User: What surface of the flagellar protein FlbD, from Eubacteriales, does this antibody Fv cover?

Target: MIFLTKLDGKEFLLNELMIESVTETPDTVITLSNGHTYIVRESMKELQNKILEYNRRRRRFGRKAAADGQEPLT

Starting binder: VH: QVQLVQSGAEMKKPGSSVKVSCKASGGTSSIDRIDWVRQAPGQGLEWMGGIYINYGYPKYAEKFQGRLTITADRATNTAYMELSSLRFEDTAIYYCARLLIRDNIPIYFDYWGQGTLVTVSS VL: DIVMTQSPLSLPVTPGEPASISCRSNQSPPSNNGKTYLNWYLQRPGQSPQVLIYFVSNRAPGVPDRFSGSGSGTDFTLKISRVEAEDVGVYYCMQGGPGQYTFGPGTKVDIK

Structure prediction before any mutation:
């Protein structure tokens, strides 16, 4: 999940796995796999960077847990 | 029916600024985006930028960043462009146009203003 | 930078004949949900521009069916099956691509 900003300046949380396509014409338009669309204030490059950074954090956490040979404790 | 009415022609000197208005009237939606396109004499069309009138959120072509300001007045459904530090090559007809947007997808410019001639000369 | 070209830049036509205008870009126009952002506009003498074709091949409301658009990748075409006197003007392709809109240089269609 990544934070994005609507045209009115309000943030929302988007499930990036639902993203089908992104265009910047000239506004950034996100099309989800369910057909819903969003216009966001973030550039296409900023959006890409947020997704990459989120994925890097998940992968680092997953590798660390697996390398320690332990499930996360309750 | 949607109409876009622009302010009148302007005579300007190099180094000054010009402000052009574009008033939208008729069956407008809650998402009204007005864009600016200019055309120098004998030349083609050049996109400059645009704004969502209701949100006051502008976008600019990279070429015009730093010199171009696009604003809106929600109460009068009017968009403005202001171009500063005018040069001779800024002599052009400046059009406003409404960007048709359906389901948050931009489609095409469906209504155009009549154009505003801005002449930059000594 | 996106560079749009059109061929020919000047196109003298006889009424009733077909016409074909080519538009080429150095970068493919963006696609959103299968819709490619390549549009065509006509500017008649002394008038503001008006849309003819959007998303490569769709006619805007009120545009006669003698106008058709096609193409893919970086190459696009506008065809007029039978030119009429009212079709005189300058035809612009336009790409809606990254962060801005870019017009081609225009093709001037005149009756010869």
């Amino acid at each position: 999940m990544i934070f994005l900003t609507k045209l009115d300046g309000k943030e929302f949380l988007l499930n990036e796995l639902m993203i089908e396509s992104v265009t910047e014409t000239p506004d950034t338009v996100i099309t989800l796999s369910n057909g819903h669309t969003y216009i966001v204030r973030e550039s296409m490059k900023e959006l890409q960077n947020k997704i990459l950074e989120y994925n890097r954090r998940r992968r680092r956490f997953g590798r660390k847990a697996a390398a320690d040979g332990q499930e996360p404790l309750t | 029916q949607v109409q876009l009415v622009q302010s009148g022609a302007e005579m300007k000197k190099p180094g000054s600024s010009v402000k052009v208005s574009c008033k939208a009237s008729g069956g407008t939606s809650s998402i009204d985006r007005i864009d600016w396109v200019r055309q120098a004499p004998g030349q083609g069309l050049e996109w400059m930028g645009g704004i969502y009138i209701n949100y006051g959120y502008p976008k600019y072509a990279e070429k015009f960043q730093g010199r171009l300001t696009i604003t809106a007045d929600r109460a009068t459904n009017t968009a403005y462009m202001e171009l500063s530090s005018l040069r001779f090559e800024d002599t052009a007809i400046y059009y406003c146009a409404r960007l048709l947007i359906r389901d948050n997808i931009p489609i095409y410019f469906d209504y155009w203003g009549q154009g505003t001639l801005v002449t930059v000369s000594s | 930078d996106i560079v749009m070209t059109q061929s020919p830049l000047s196109l003298p036509v006889t009424p009733g004949e077909p016409a074909s205008i080519s538009c080429r870009s150095n970068q493919s126009p963006p696609s959103n949900n299968g819709k490619t952002y390549l549009n065509w506009y006509l500017q008649r003498p002394g008038q503001s521009p008006q849309v003819l074709i959007y998303f490569v091949s769709n006619r805007a409301p009120g545009v006669p069916d003698r106008f058709s658009g096609s193409g893919s990748g970086t190459d696009f075409t506008l065809k007029i099956s039978r030119v009429e006197a009212e079709d005189v003007g300058v035809y612009y392709c336009m790409q809606g691509g990254p962060g801005q809109y870019t017009f081609g240089p225009g093709t001037k269609v005149d009756i010869k």

Reply: It covers several strands and adjoining loops, including target L7, T23 to D27, T37 and I39. Every structure and binding effect here is computed, not measured. Numbering is sequential along each chain, and heavy-chain and light-chain residues are the binder's.

User: The first mutant has heavy-chain I to V at position 105, plus light-chain P to L at position 30, S to D at position 31 and N to Y at position 33. Is it an upgrade?

Reply: The isoleucine rests on target T37 and the proline on T23 and T25; the others make glancing contact. No, it's a predicted downgrade. No reliable pose emerges to explain why.

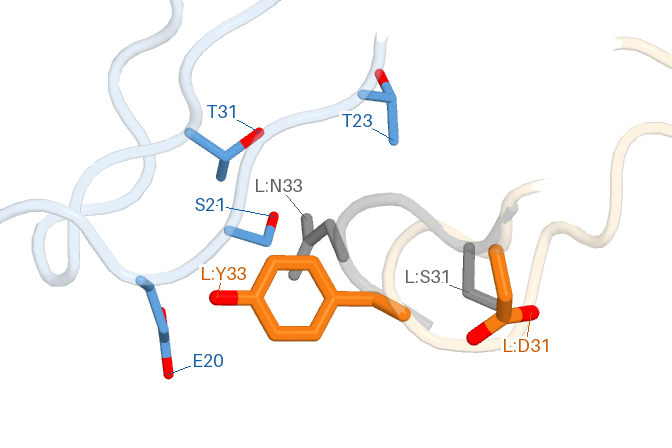
Light-chain S to D at position 31 and N to Y at position 33 (old gray, new orange), with target E20, S21, T23 and T31 (blue). Dashes in these pictures mark polar contacts in a single prediction; the description keeps to bonds found in a majority of the models.

User: What are heavy-chain Y to T at position 55 and light-chain N to D at position 32 likely to do to binding?

Reply: The tyrosine meets target L7 and D8; the asparagine hydrogen-bonds to S21, T23 and T31. The edits likely diminish binding. The pose is uncertain, but aspartate's inability to donate side-chain hydrogen bonds may matter.

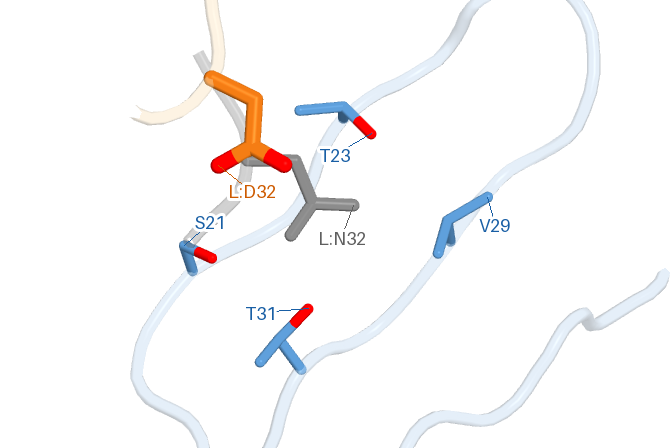
Light-chain N to D at position 32, with target S21, T23 and T31.

User: Do heavy-chain Y to N at position 55 and N to R at position 104 push affinity up or down?

Reply: Heavy-chain Y55 covers target L7 and D8, while heavy-chain N104 bonds to target T37's backbone and touches I39. Down, by prediction. With no dependable pose, either edit could be responsible.

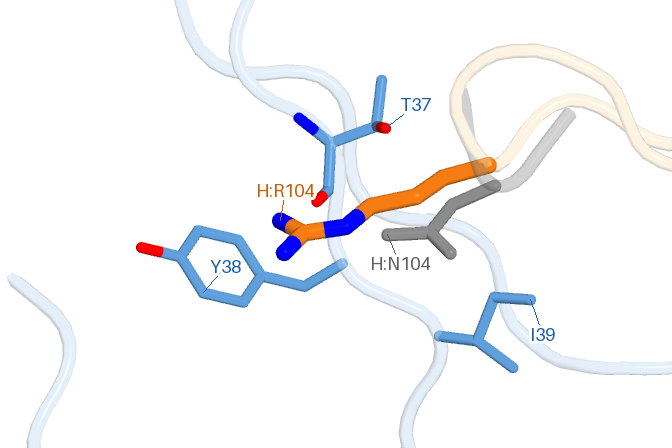
Heavy-chain N to R at position 104, overlaid on the parent pose near target T37 and I39.

User: Is affinity intact after heavy-chain Y to F at position 55, I to G at position 105 and P to N at position 106, plus light-chain N to D at position 32?

Reply: The originals touch target L7, T37, V29 and T23, respectively. No, predicted affinity drops, and placement is unclear. Adding glycine and removing proline may loosen the third heavy-chain loop.

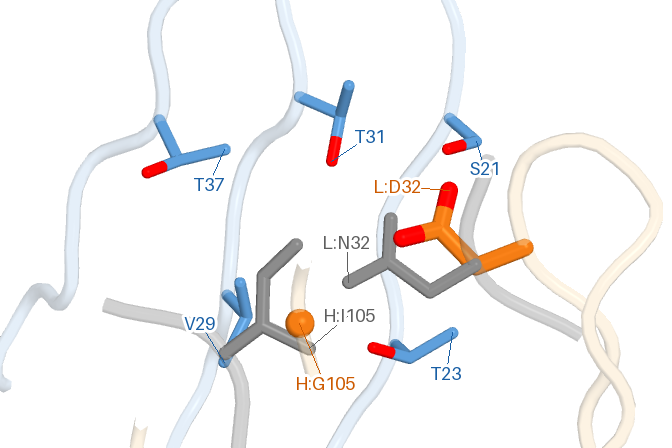
Edits at light-chain 32 and heavy-chain 105, overlaid near target T23, V29 and T37.

User: Should binding be kept, gained or lost with heavy-chain R to F at position 33, N to L at position 104 and P to A at position 106, plus light-chain G to N at position 96?

Reply: The arginine forms a salt bridge with target D27; the others meet T37, V29 and, faintly, T25. This mutant is likely to lose binding. Its pose is unresolved, though phenylalanine cannot supply that salt bridge.

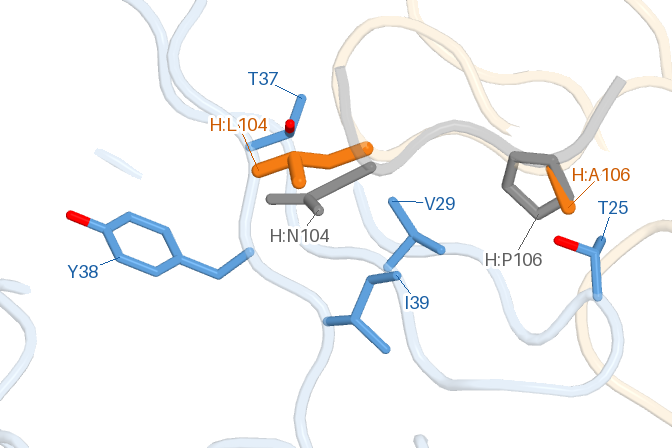
Edits at heavy-chain 104 and 106, overlaid near target V29, T37 and I39.

User: How do heavy-chain I to L at position 31 and Y to F at position 52 alter recognition?

Reply: The isoleucine has no lasting contact; the tyrosine touches target L7 and hydrogen-bonds to D27. Predicted recognition improves greatly, and this becomes the parent sequence.

Heavy-chain F52 lies against target L7 and R41. Heavy-chain K59 and P106 gain contact with target P26 and D27, respectively, while light-chain N32 leaves target T23. Dropping the hydroxyl may let the ring settle between the leucine and the arginine's carbon chain, although neither edit is tested alone.

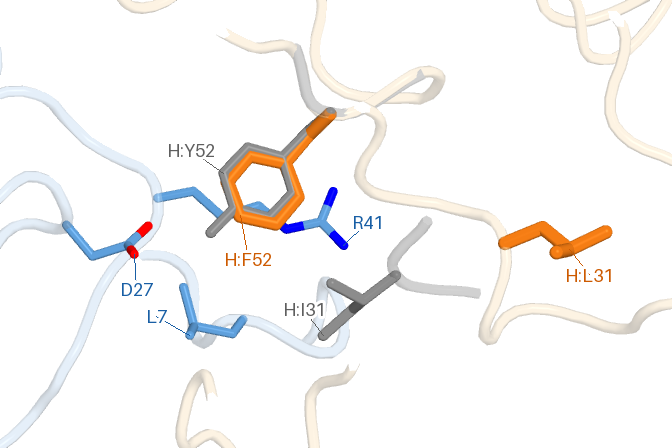
Edits at heavy-chain 31 and 52 in the new pose, with target L7, D27 and R41.

User: Are light-chain S to D at position 31 and N to Y at position 33 an upgrade over this parent sequence?

Reply: The serine has no stable partner, and the asparagine grazes target T37. No, it's a predicted downgrade, even though the tyrosine bonds to target E20 and touches T31. The contacts don't explain the decline.

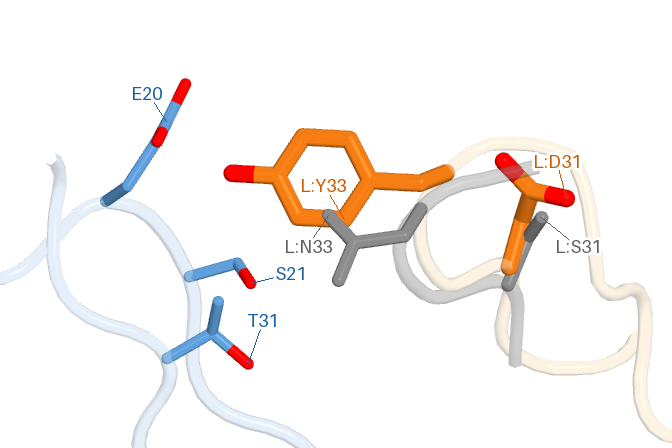
Edits at light-chain 31 and 33 in the new pose, with target E20, S21 and T31.

User: What about heavy-chain F to V at position 52, Y to R at position 55 and I to M at position 105, plus light-chain Q to M at position 100?

Reply: Both rings now meet target R41, and the tyrosine bonds to E46; the others brush L7 and P26. These edits likely diminish binding sharply. No trustworthy pose emerges, but lost ring packing and added positive charge near target R41 are plausible causes.

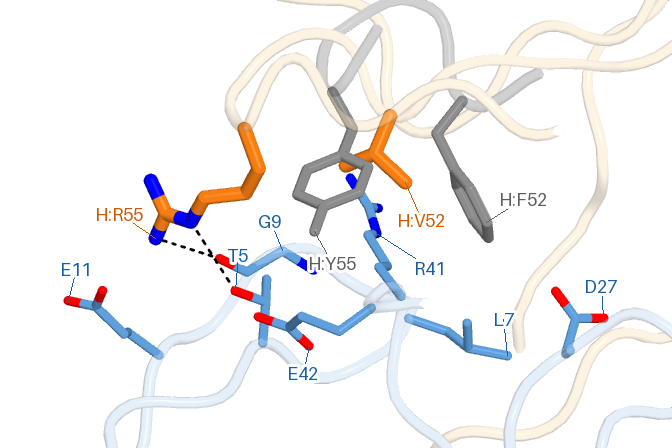
Edits at heavy-chain 52 and 55, with target L7, D27 and R41.

User: Which way does affinity move with heavy-chain S to D at position 30 and D to S at position 32, plus light-chain P to L at position 30 and G to I at position 97?

Reply: The heavy-chain pair lacks steady contacts; the proline rests on target T25, and the glycine skims E24 to P26. Far down, by prediction. Placement is uncertain, but the larger light-chain residues may crowd that stretch.

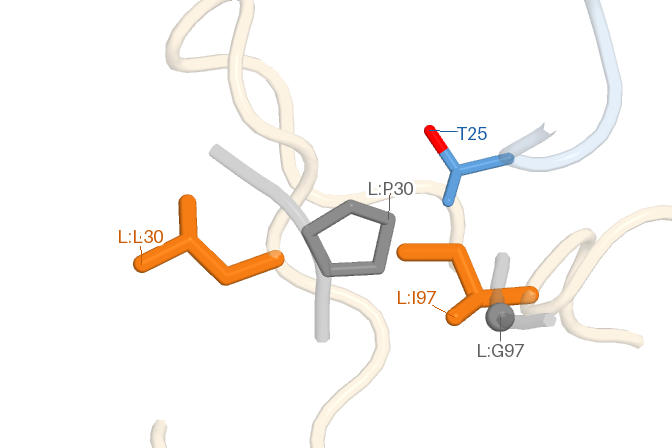
Edits at light-chain 30 and 97, with target T25.

User: Does affinity stay intact with heavy-chain D to F at position 32, I to V at position 105 and P to R at position 106, plus light-chain Y to M at position 37?

Reply: Only the proline makes substantial contact, against target L7, D27 and I39. No, computed affinity drops steeply, without a credible pose. Arginine may suit that partly hydrophobic patch poorly.

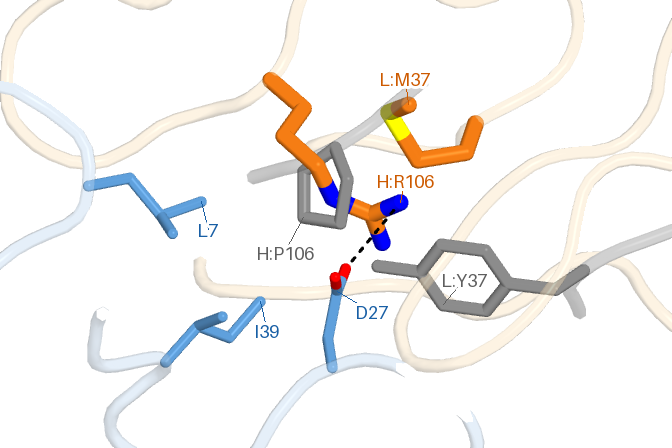
Edits at heavy-chain 106 and light-chain 37, with target L7, D27 and I39.

User: Is binding kept, gained or lost with heavy-chain F to Y at position 52, plus light-chain N to Y at position 33, G to L at position 97 and Q to E at position 100?

Reply: The phenylalanine contacts target L7 and R41; the rest only graze the target. This mutant is likely to lose much binding. An unresolved pose leaves the cause open.

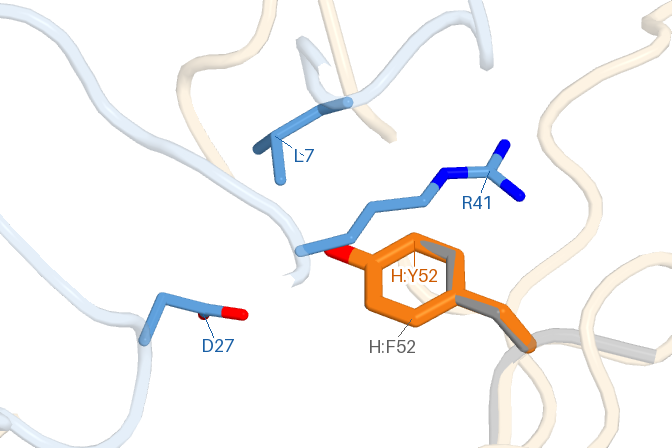
Heavy-chain F to Y at position 52, overlaid near target L7, D27 and R41.

User: How does recognition respond to heavy-chain Y to M at position 55 and N to D at position 104, plus light-chain G to E at position 96 and Y to R at position 101?

Reply: In order, the originals bond to target E46, bond to the L7 and D8 backbone, brush T25, and bond to D27. Predicted recognition worsens greatly. The geometry is unclear, but target D8 could repel the new aspartate.

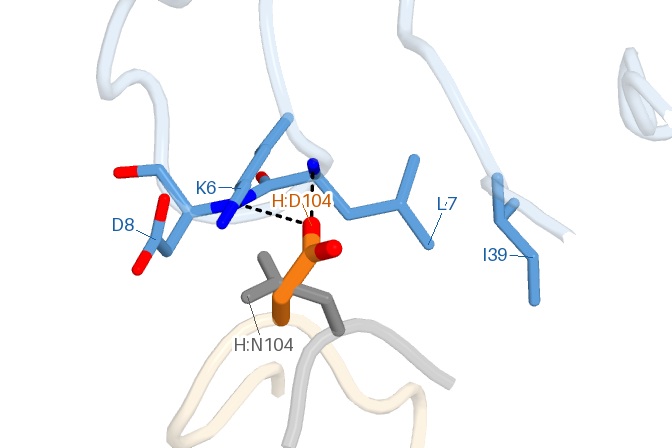
Heavy-chain N to D at position 104, with target K6, L7 and D8.

User: Is heavy-chain F to Y at position 52 with light-chain G to I at position 97 an upgrade?

Reply: The phenylalanine meets target L7 and R41, and the glycine skims E24 to P26. No, it's a predicted downgrade. The tyrosine bonds to target D27 again, the isoleucine grazes E24, and heavy-chain K59 loses its packing against target P26. The hydroxyl may favor the earlier arrangement, though the isoleucine could also contribute.

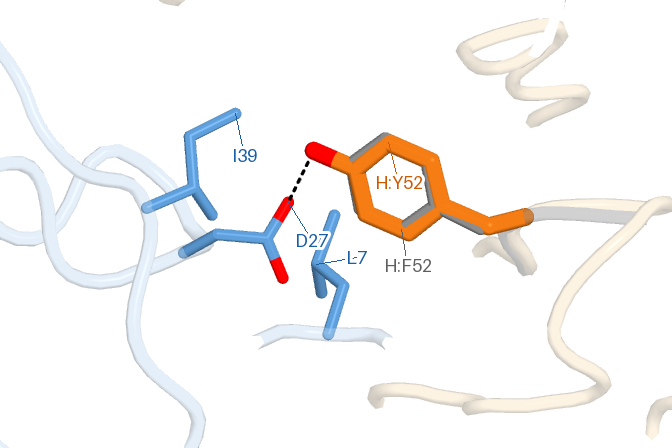
Heavy-chain F to Y at position 52 in the new pose, with target L7, D27 and I39.

User: What's the likely effect of heavy-chain R to N at position 33, F to R at position 52 and K to Y at position 59, plus light-chain P to G at position 98?

Reply: The arginine pairs with target D27, the phenylalanine meets L7 and R41, the lysine bonds to P26's backbone, and the proline brushes E24. Binding likely diminishes severely. No pose is convincing, but the grip on target P26 and D27 probably suffers.

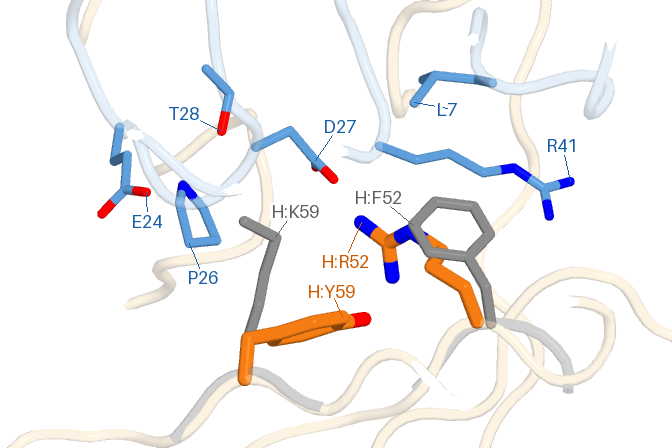
Edits at heavy-chain 52 and 59, overlaid near target L7, P26, D27 and R41.

User: Does affinity go up or down with heavy-chain Y to R at position 55 and L to Y at position 99, plus light-chain Y to L at position 37 and Y to R at position 101?

Reply: Heavy-chain Y55 engages target R41 and E46, and light-chain Y101 engages target P26 and D27; the others hardly make contact. Far down, as modelled, with no settled pose. Arginines may replace those rings' packing poorly.

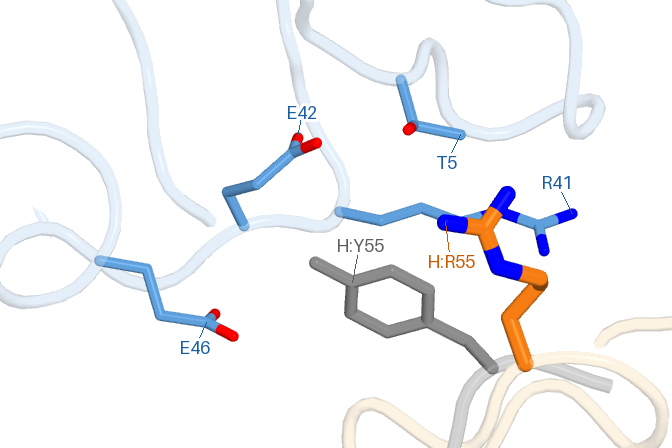
Heavy-chain Y to R at position 55, with target R41, E42 and E46.

User: Do heavy-chain L to Y at position 99 and I to K at position 101 leave affinity intact?

Reply: The leucine grazes target D27, and the isoleucine presses against L7. No, predicted affinity drops sharply. The tyrosine finds no steady partner, and the lysine only brushes target I39. Losing hydrophobic cover on target L7 may be the cost.

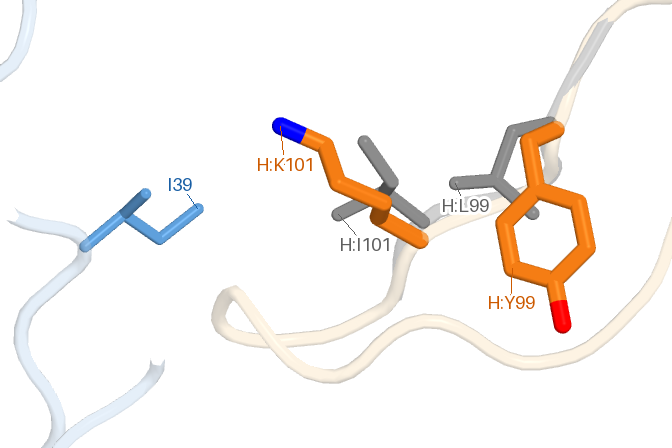
Edits at heavy-chain 99 and 101 in the new pose, with target I39.

User: Would the binder keep, gain or lose binding with heavy-chain Y to F at position 55 and Y to P at position 57, plus light-chain N to W at position 32 and G to T at position 97?

Reply: Both tyrosines contact target E46, the first also R41; the asparagine touches V29, and the glycine skims E24 to P26. It is likely to gain binding, and these edits join the parent sequence.

The phenylalanine meets target R41 and E42, the proline retains E46, the tryptophan spans V29 and I39, and the threonine's contact stays faint. Heavy-chain N104 adds a hydrogen bond to target D8. Broader hydrophobic coverage may help, but no single edit can take credit.

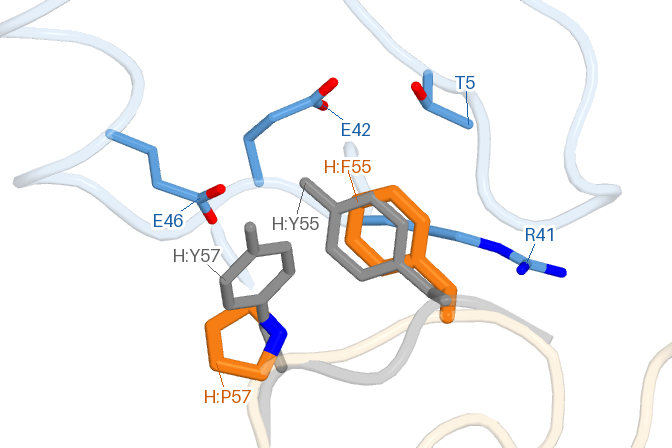
Edits at heavy-chain 55 and 57, with target R41, E42 and E46.

User: Which design is best overall, and what does this target want?

Reply: That last mutant is best, predicted to bind far better than the start, with moderate confidence in its interface.

Final binder: VH: QVQLVQSGAEMKKPGSSVKVSCKASGGTSSLDRIDWVRQAPGQGLEWMGGIFINFGPPKYAEKFQGRLTITADRATNTAYMELSSLRFEDTAIYYCARLLIRDNIPIYFDYWGQGTLVTVSS VL: DIVMTQSPLSLPVTPGEPASISCRSNQSPPSWNGKTYLNWYLQRPGQSPQVLIYFVSNRAPGVPDRFSGSGSGTDFTLKISRVEAEDVGVYYCMQGTPGQYTFGPGTKVDIK

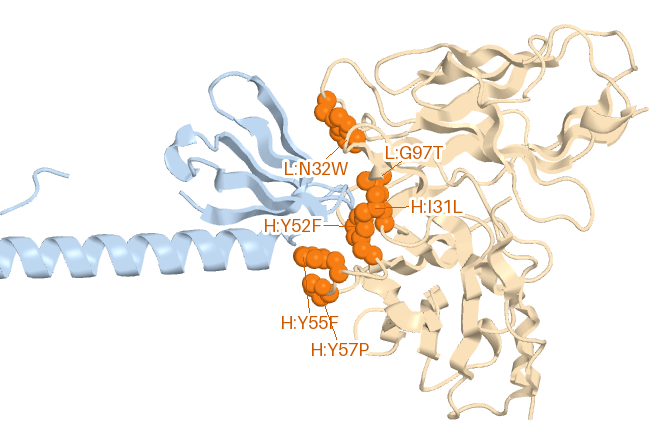
The final complex, with the target pale blue, the binder pale orange and side chains differing from the start as orange spheres.

The predictions favor hydrophobic cover over target L7, V29, I39 and the R41 side chain, supplied by heavy-chain F52, F55, I101, I105 and P106 and light-chain W32. Around target P26 and D27, they favor keeping positive heavy-chain R33 and K59, alongside the rings of heavy-chain W47 and light-chain Y101. Heavy-chain N104 offers a neutral hydrogen-bonding partner for the target's L7 and D8 backbone.

Because every mutant combines edits, these preferences are inferences. They argue against new charges at heavy-chain 52, 55, 101, 104 and 106 or light-chain 101, and against leucine or isoleucine at light-chain 97. A new hydrogen bond alone is no assurance of better predicted binding.